The starting design is a 75-residue helical minibinder, and its target is a putative sterol carrier protein from Flammeovirgaceae.

Target sequence: MENVTVEEIMKSYQVRFLKDKAEGKTLCIQFDISGEGGKAFTLQIQNGTLETIEGLEGNADCVMSATAENYIQLETGVLNPVTAMFTGKVKASNMLKVTEFTSLFRGFVSVKNEGLI

Starting binder sequence: SKELAEAFEEFVEEIKEGIRKLFKEWVERERERNPEFVEGRTEAELFDIFAEENGYFELWKKIIELGREVLEALQ

Folding the sequences together gives this model.
């Protein structure tokens, strides 16, 4: 059993980021992670660079909302993403932007299994 | 175009609402037929069974693929 935190997942995005696929793209995703151990943060992608910003900053292309527990379960593979969406455990304000976002990052579990985080 | 993106999002929401309704109806039928099956599982576990039995994981995969095509068209 892993003691994965929202902070650890938030920091992982820099390692998971696929710079080459993000060239020429601008994307702002806000994460509103609530409850015990939650935090709000923003991932700003601009022309192949990624910036992690604490808080809900800028004009988001998409807002992802979940409790810390559900978000951790999603990112660690315990909670199926489809199931999370259909049962309301994870919400996204724009599915096209979620699709674009996921194409720009490796999975958390994948990079953790490789020892990169 | 902006209209294509909006149409896709509306399509996705309509599918989500339809599947959620079918899921709720399925849970109630299973509760009547075998209450121990329902009571012994979380909502997420029940949805996994429901979606697998009805091919909704595969349907959603196709919807995501369509979303990628929409993104390419908007470039």
């Amino acid at each position: 059993m892993e003691n994965v935190t929202v902070e650890e997942i938030m920091k992982s995005y820099q390692v998971r980021f696929l710079k080459d696929k993000a060239e020429g793209k601008t994307l702002c995703i806000q994460f509103d992670i609530s409850g015990e151990g939650g935090k709000a943060f923003t991932l700003q992608i601009q022309n192949g660079t990624l910036e992690t910003i604490e808080g809900l900053e800028g004009n988001a292309d998409c807002v992802m909302s979940a409790t810390a527990e559900n978000y951790i379960q999603l990112e660690t593979g315990v909670l199926n993403p489809v199931t999370a969406m259909f049962t309301g455990k994870v919400k996204a304000s724009n599915m096209l932007k979620v699709t674009e976002f996921t194409s720009l990052f490796r999975g958390f579990v994948s990079v953790k299994n490789e020892g990169l985080i | 175009s902006k209209e294509l993106a909006e149409a896709f999002e509306e399509f996705v929401e309509e599918i989500k609402e339809g599947i959620r309704k079918l899921f709720k109806e399925w849970v109630e039928r299973e509760r009547e037929r075998n209450p121990e099956f329902v009571e012994g599982r979380t909502e997420a576990e029940l949805f996994d069974i429901f979606a697998e039995e009805n091919g909704y994981f595969e349907l959603w995969k196709k919807i995501i693929e369509l979303g990628r095509e929409v993104l390419e068209a908007l470039q």

Three binder helices form the interface. Helix 1 runs from target Leu96 and Met95 to target Phe86, helix 3 lays Phe47 across target Thr83, Phe86 and Thr87, and helix 4 stretches from target Val82 to Leu96 and Thr99. All structures and binding outcomes here come from computational prediction, not measurement. Each variant makes one substitution in the best design so far, called the reference.

## Variant 1: E9N

Binder Glu9, in helix 1, rests against target Asn94 and hydrogen-bonds to the backbone of Met95 and Leu96. In the prediction, E9N seems to help binding, and it is carried forward. Asn9 keeps the bond to Leu96 and trades the one to Met95 for one to Asn94. A short amide that both donates and accepts hydrogen bonds probably suits this junction of loop and helix.

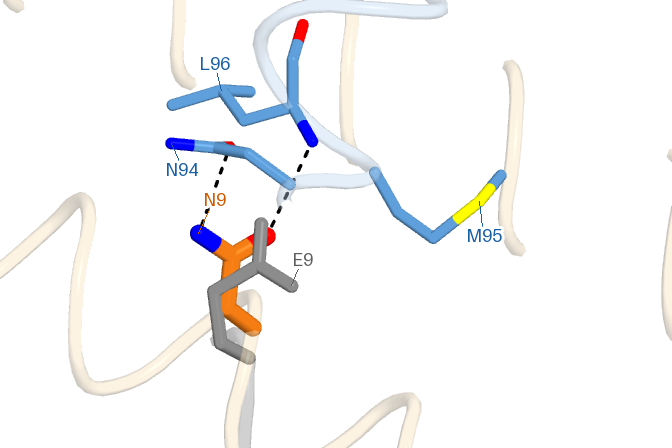
E9N is shown with the old side chain gray, the new one orange, and target Asn94, Met95 and Leu96 blue. Each close-up shows one of several predicted models, with close polar atoms joined by dashes; only those that persist from model to model count as bonds in the text.

## Variant 2: G67E

Binder Gly67, in helix 4, only grazes target Leu96 and Thr99. The computed verdict on G67E is unfavorable, so glycine stays. Glu67 contacts both residues and hydrogen-bonds to Thr99, but binder Asn9 loses its bond to Leu96 and binder Leu71 leaves target Glu100. The long, charged side chain may displace better interactions nearby.

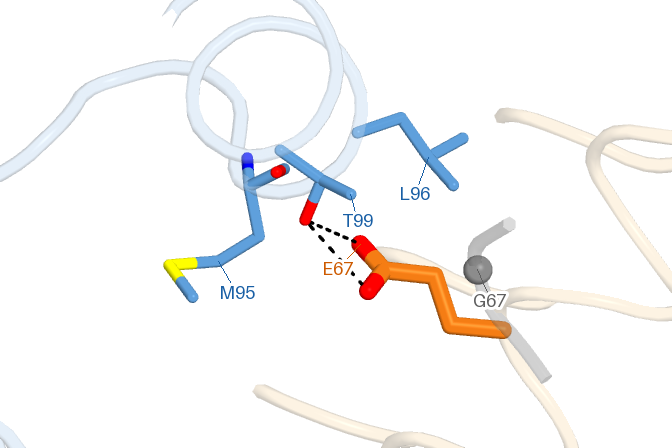
G67E is shown with target Met95, Leu96 and Thr99.

## Variant 3: R68Y

Binder Arg68, also in helix 4, makes marginal contact with target Thr99. R68Y strengthens predicted binding and joins the reference. Tyr68 lies against target Thr99 and Ser103, suggesting that a flat ring covers these small side chains better than a flexible, charged one.

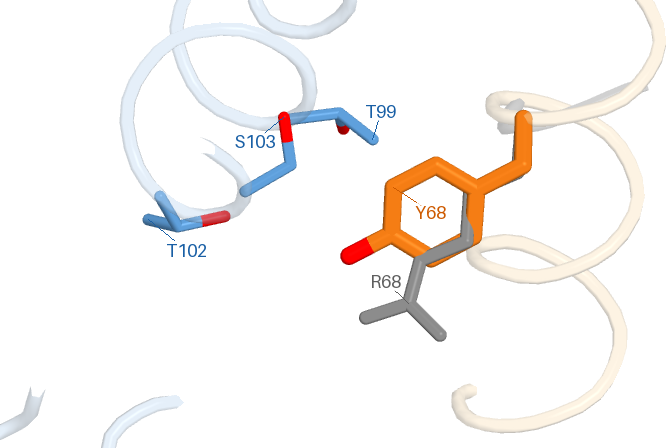
R68Y is shown with target Thr99, Thr102 and Ser103.

## Variant 4: F11Y

Binder Phe11, in helix 1, has no consistent target contact. Applied to the reference, F11Y is modelled as neutral and is not kept. Binder Trp60 gains a contact with target Met95, but Tyr11 stays off the interface, which probably explains why its hydroxyl matters little.

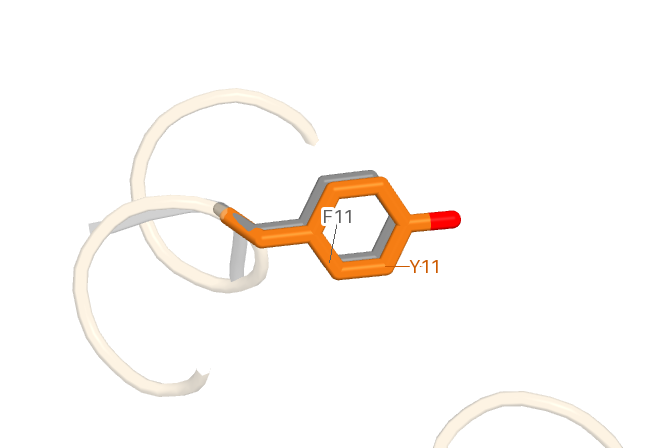
F11Y is shown with no target residue near enough to draw.

## Variant 5: I64V

Binder Ile64, in helix 4, brushes target Thr99. I64V is neutral for predicted binding, and isoleucine stays. Val64 makes the same light contact, so a slightly smaller branched hydrophobic residue appears sufficient.

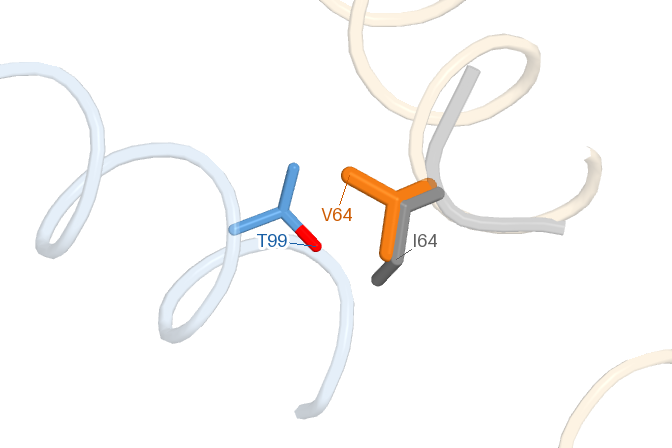
I64V is shown with target Thr99.

## Variant 6: N9R

Binder Asn9 hydrogen-bonds to target Asn94 and the Leu96 backbone. With N9R, predicted binding weakens sharply, and the variant is dropped. Arg9 loses both bonds and only skims Asn94. It is probably too long for the site, and its side chain cannot accept a hydrogen bond from a backbone NH.

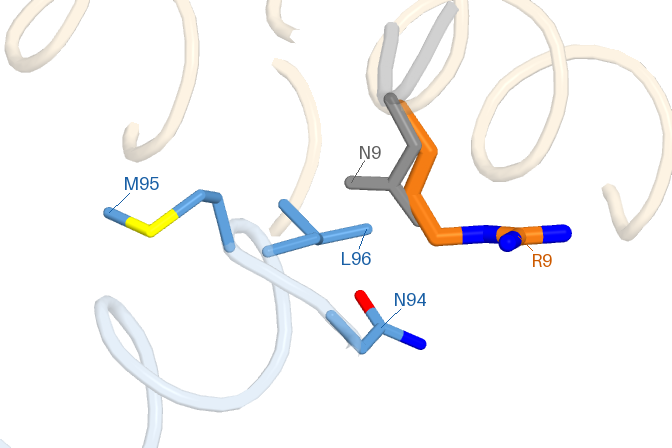
N9R is shown with target Asn94, Met95 and Leu96.

## Variant 7: V12Y

Binder Val12, in helix 1, sits against target Met95. V12Y seems to help modelled binding, and this variant becomes the reference. Tyr12 reaches both Phe86 and Met95 of the target, plausibly bridging two hydrophobic patches.

Elsewhere, target Met95 gains a contact with binder Phe8 and a backbone hydrogen bond with binder Asn9, while binder Glu43 forms a salt bridge with target Lys89. Binder Arg20 gives up its bond to the target Met85 backbone. The benefit may therefore extend beyond the ring itself.

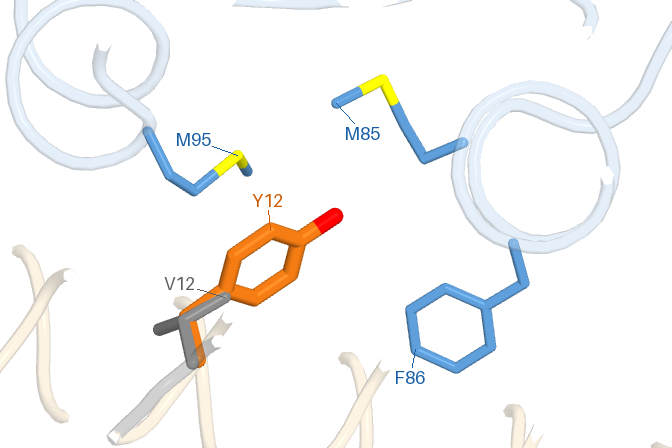
V12Y is shown with target Met85, Phe86 and Met95.

## Variant 8: G67A

Binder Gly67 still lies at the fringe of target Leu96 and Thr99. The computed verdict on G67A is neutral, leaving the reference unchanged. Ala67 meets Thr99, and binder Asp48 gains a hydrogen bond to target Asn80. There seems to be room for a methyl group here, though added contacts need not bring a benefit.

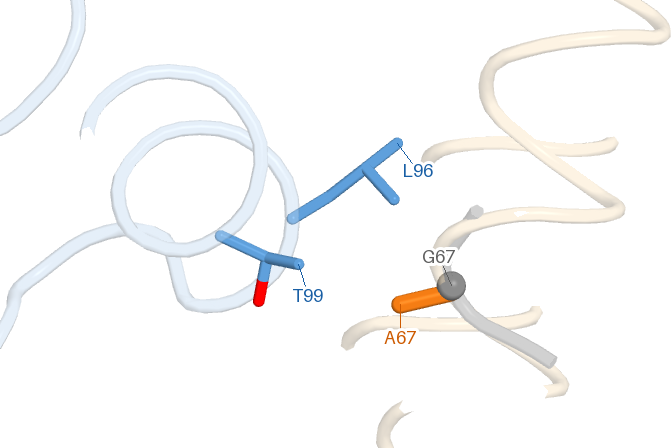
G67A is shown with target Leu96 and Thr99.

## Variant 9: K16I

Binder Lys16, in helix 1, lies along target Phe86. K16I greatly weakens predicted binding and is rejected. Ile16 still touches Phe86 and binder Arg20 regains its bond to target Met85, but binder Phe8 leaves target Met95 and binder Tyr12 leaves Phe86. Branching close to the backbone may fit poorly here, or the lost positive charge may matter.

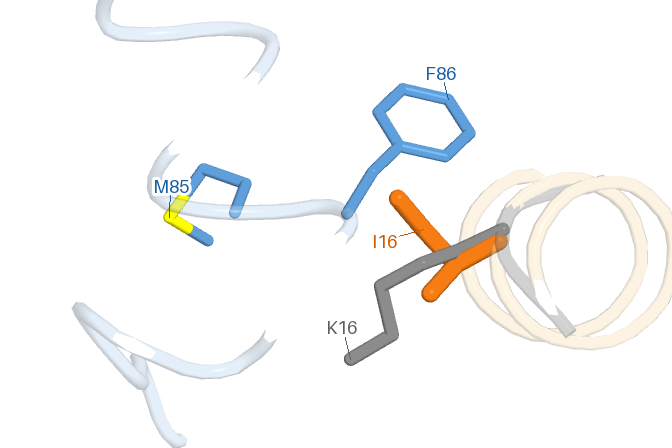
K16I is shown with target Met85 and Phe86.

## Variant 10: N9D

Binder Asn9 now hydrogen-bonds to target Asn94 and the backbone of Met95 and Leu96. Applied to the reference, N9D strongly disfavors modelled binding, so asparagine stays. Asp9 makes none of these bonds, binder Phe8 and Trp60 lose target Met95, and binder Tyr12 loses target Phe86. Since aspartate matches asparagine in size, the likely cause is replacing a neutral donor with a charged group. The original glutamate did bond to the backbone, perhaps through its longer reach.

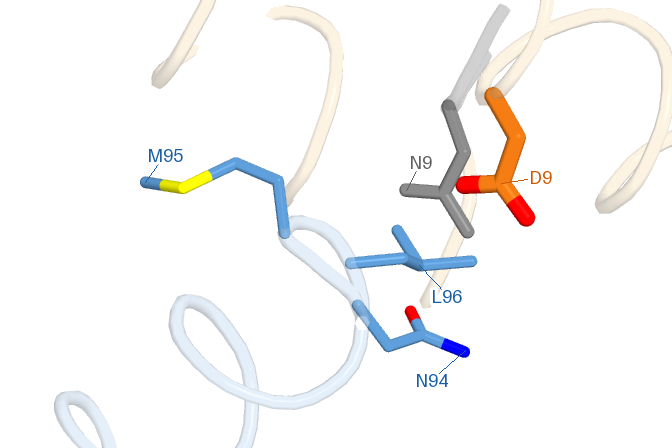
N9D is shown with target Asn94, Met95 and Leu96.

## Variant 11: V70L

Binder Val70, in helix 4, nestles against target Leu96. V70L is highly unfavorable for predicted binding and is discarded. Leu70 keeps that contact, but three binder-to-target pairs separate: Phe8 with Met95, Tyr12 with Phe86, and Glu43 with Lys89. Extra bulk may shift how the whole binder sits.

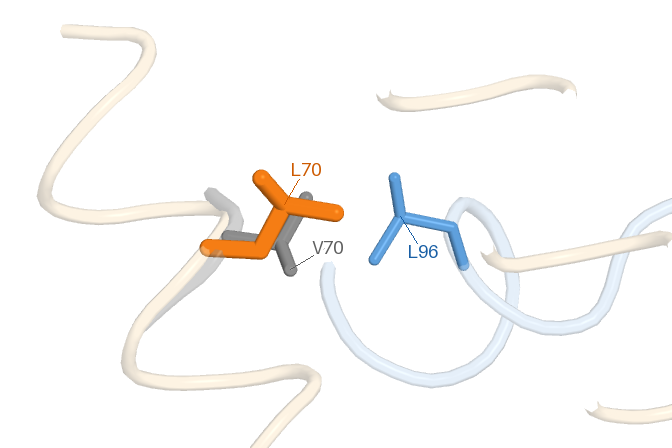
V70L is shown with target Leu96.

## Variant 12: V70W

The same valine beside target Leu96 now becomes tryptophan. With V70W, predicted binding falls steeply, and valine stays. Trp70 finds no stable target contact, binder Phe8 loses target Met95 and Leu96, and binder Tyr12 exchanges target Phe86 for Leu96. Both substitutions at this position point to a tight size limit.

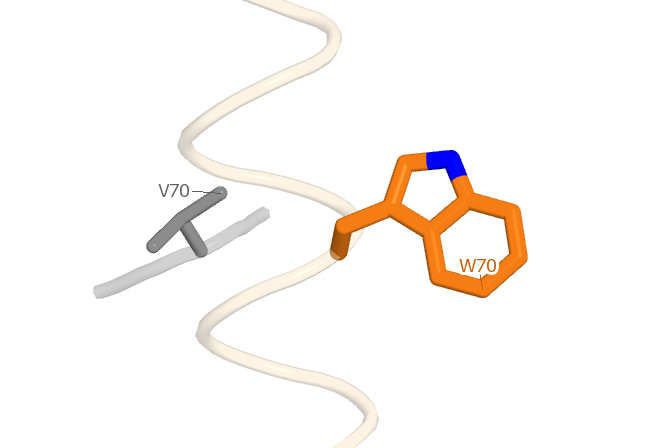
V70W is shown with the old binder laid onto the new pose and no target residue near enough to draw.

## Variant 13: I64S

Binder Ile64 now lightly touches target Met95 and Thr99. I64S seems to hurt modelled binding badly and is not kept. Ser64 grazes only Thr99, and the same three pairs separate as with V70L. Because valine was tolerated, hydrophobic character probably matters here, perhaps to support the binder's own packing.

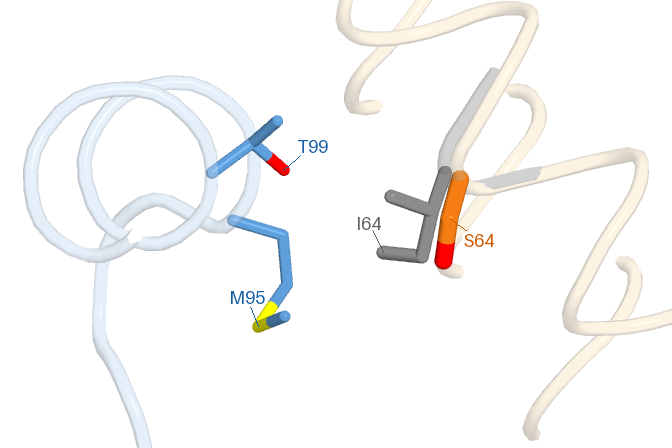
I64S is shown with target Met95 and Thr99.

## Variant 14: F47V

Binder Phe47, in helix 3, covers target Val82, Thr83, Phe86 and Thr87. The computed verdict on F47V is unfavorable, so the reference stands. Val47 no longer reaches Val82, binder Tyr12 and Trp60 lose Phe86, and the salt bridge to target Lys89 opens. The large ring likely fills space that valine cannot.

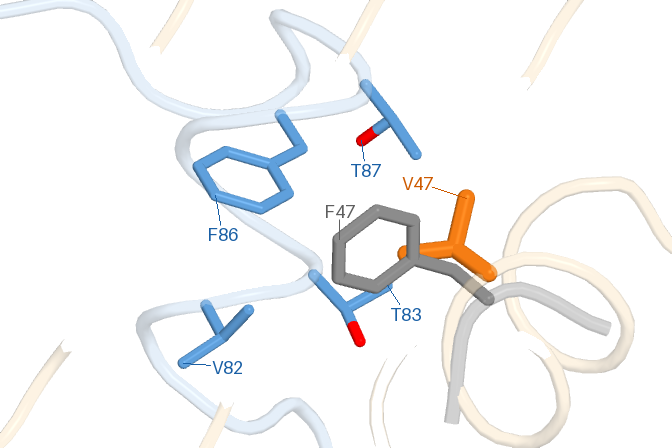
F47V is shown with target Val82, Thr83, Phe86 and Thr87.

## Variant 15: I19M

Binder Ile19, in helix 1, leans on target Phe86. I19M weakens predicted binding and is set aside. Met19 retains that contact, and only the salt bridge between binder Glu43 and target Lys89 is lost. The local contacts do not explain the result.

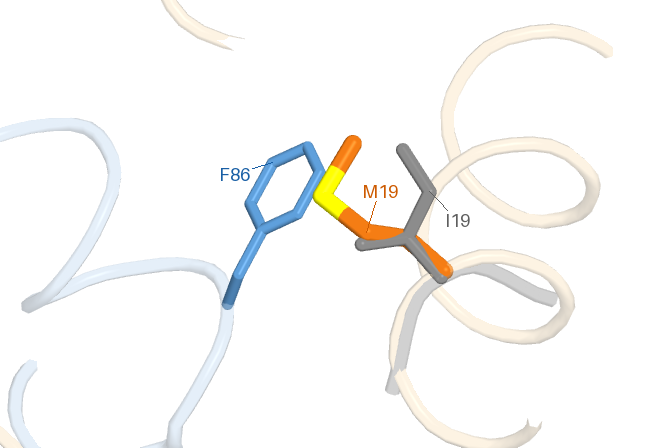
I19M is shown with target Phe86.

## Variant 16: K16R

Binder Lys16, which flanks target Phe86, becomes arginine. Applied to the reference, K16R is predicted to be neutral, and lysine stays. Arg16 still contacts Phe86, suggesting that either long, positive side chain serves. Binder Glu43 loses target Thr87 and binder Tyr12 loses Phe86, so losing that tyrosine contact is unlikely by itself to explain the earlier large declines.

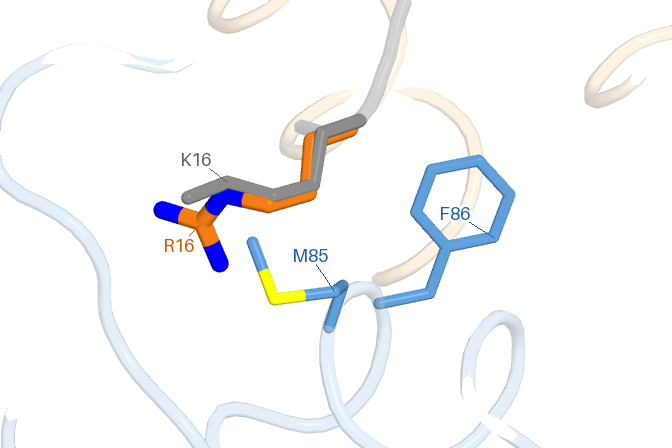
K16R is shown with target Met85 and Phe86.

## The resulting design

The best design carries E9N, V12Y and R68Y. It is predicted to bind far better than the start, and its interface is modelled with confidence.

Final binder sequence: SKELAEAFNEFYEEIKEGIRKLFKEWVERERERNPEFVEGRTEAELFDIFAEENGYFELWKKIIELGYEVLEALQ

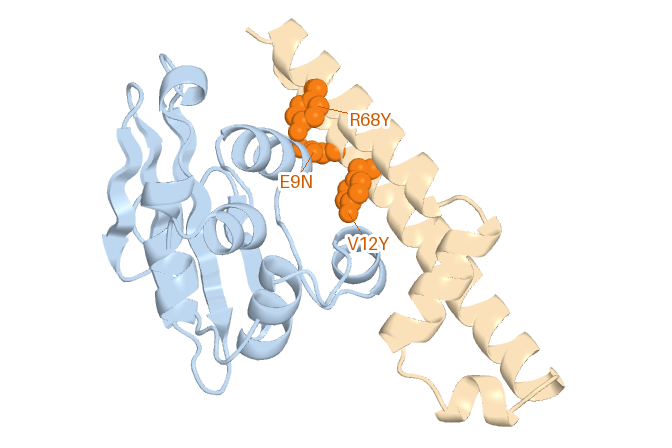
The final complex is shown with the target pale blue, the binder pale orange, and the side chains changed by E9N, V12Y and R68Y as orange spheres.

The predictions favor a binder that surrounds target Phe86 with Tyr12, Lys16, Ile19, Phe47 and Trp60, and covers target Leu96 with Phe8, Val70 and Leu71. On the binder, they favor a short neutral amide at position 9 to bond with target Asn94 and the adjacent backbone. They also favor aromatic rings at 12 to span target Phe86 and Met95, at 47 to reach target Val82, and at 68 to cover target Thr99 and Ser103.

Among the supporting binder positions, the predictions prefer a long, positive side chain at 16, isoleucine over methionine at 19, a branched hydrophobic residue at 64, glycine or alanine at 67, and valine at 70. They argue against charge at 9, isoleucine at 16, a small side chain at 47, serine at 64, glutamate at 67 and added bulk at 70.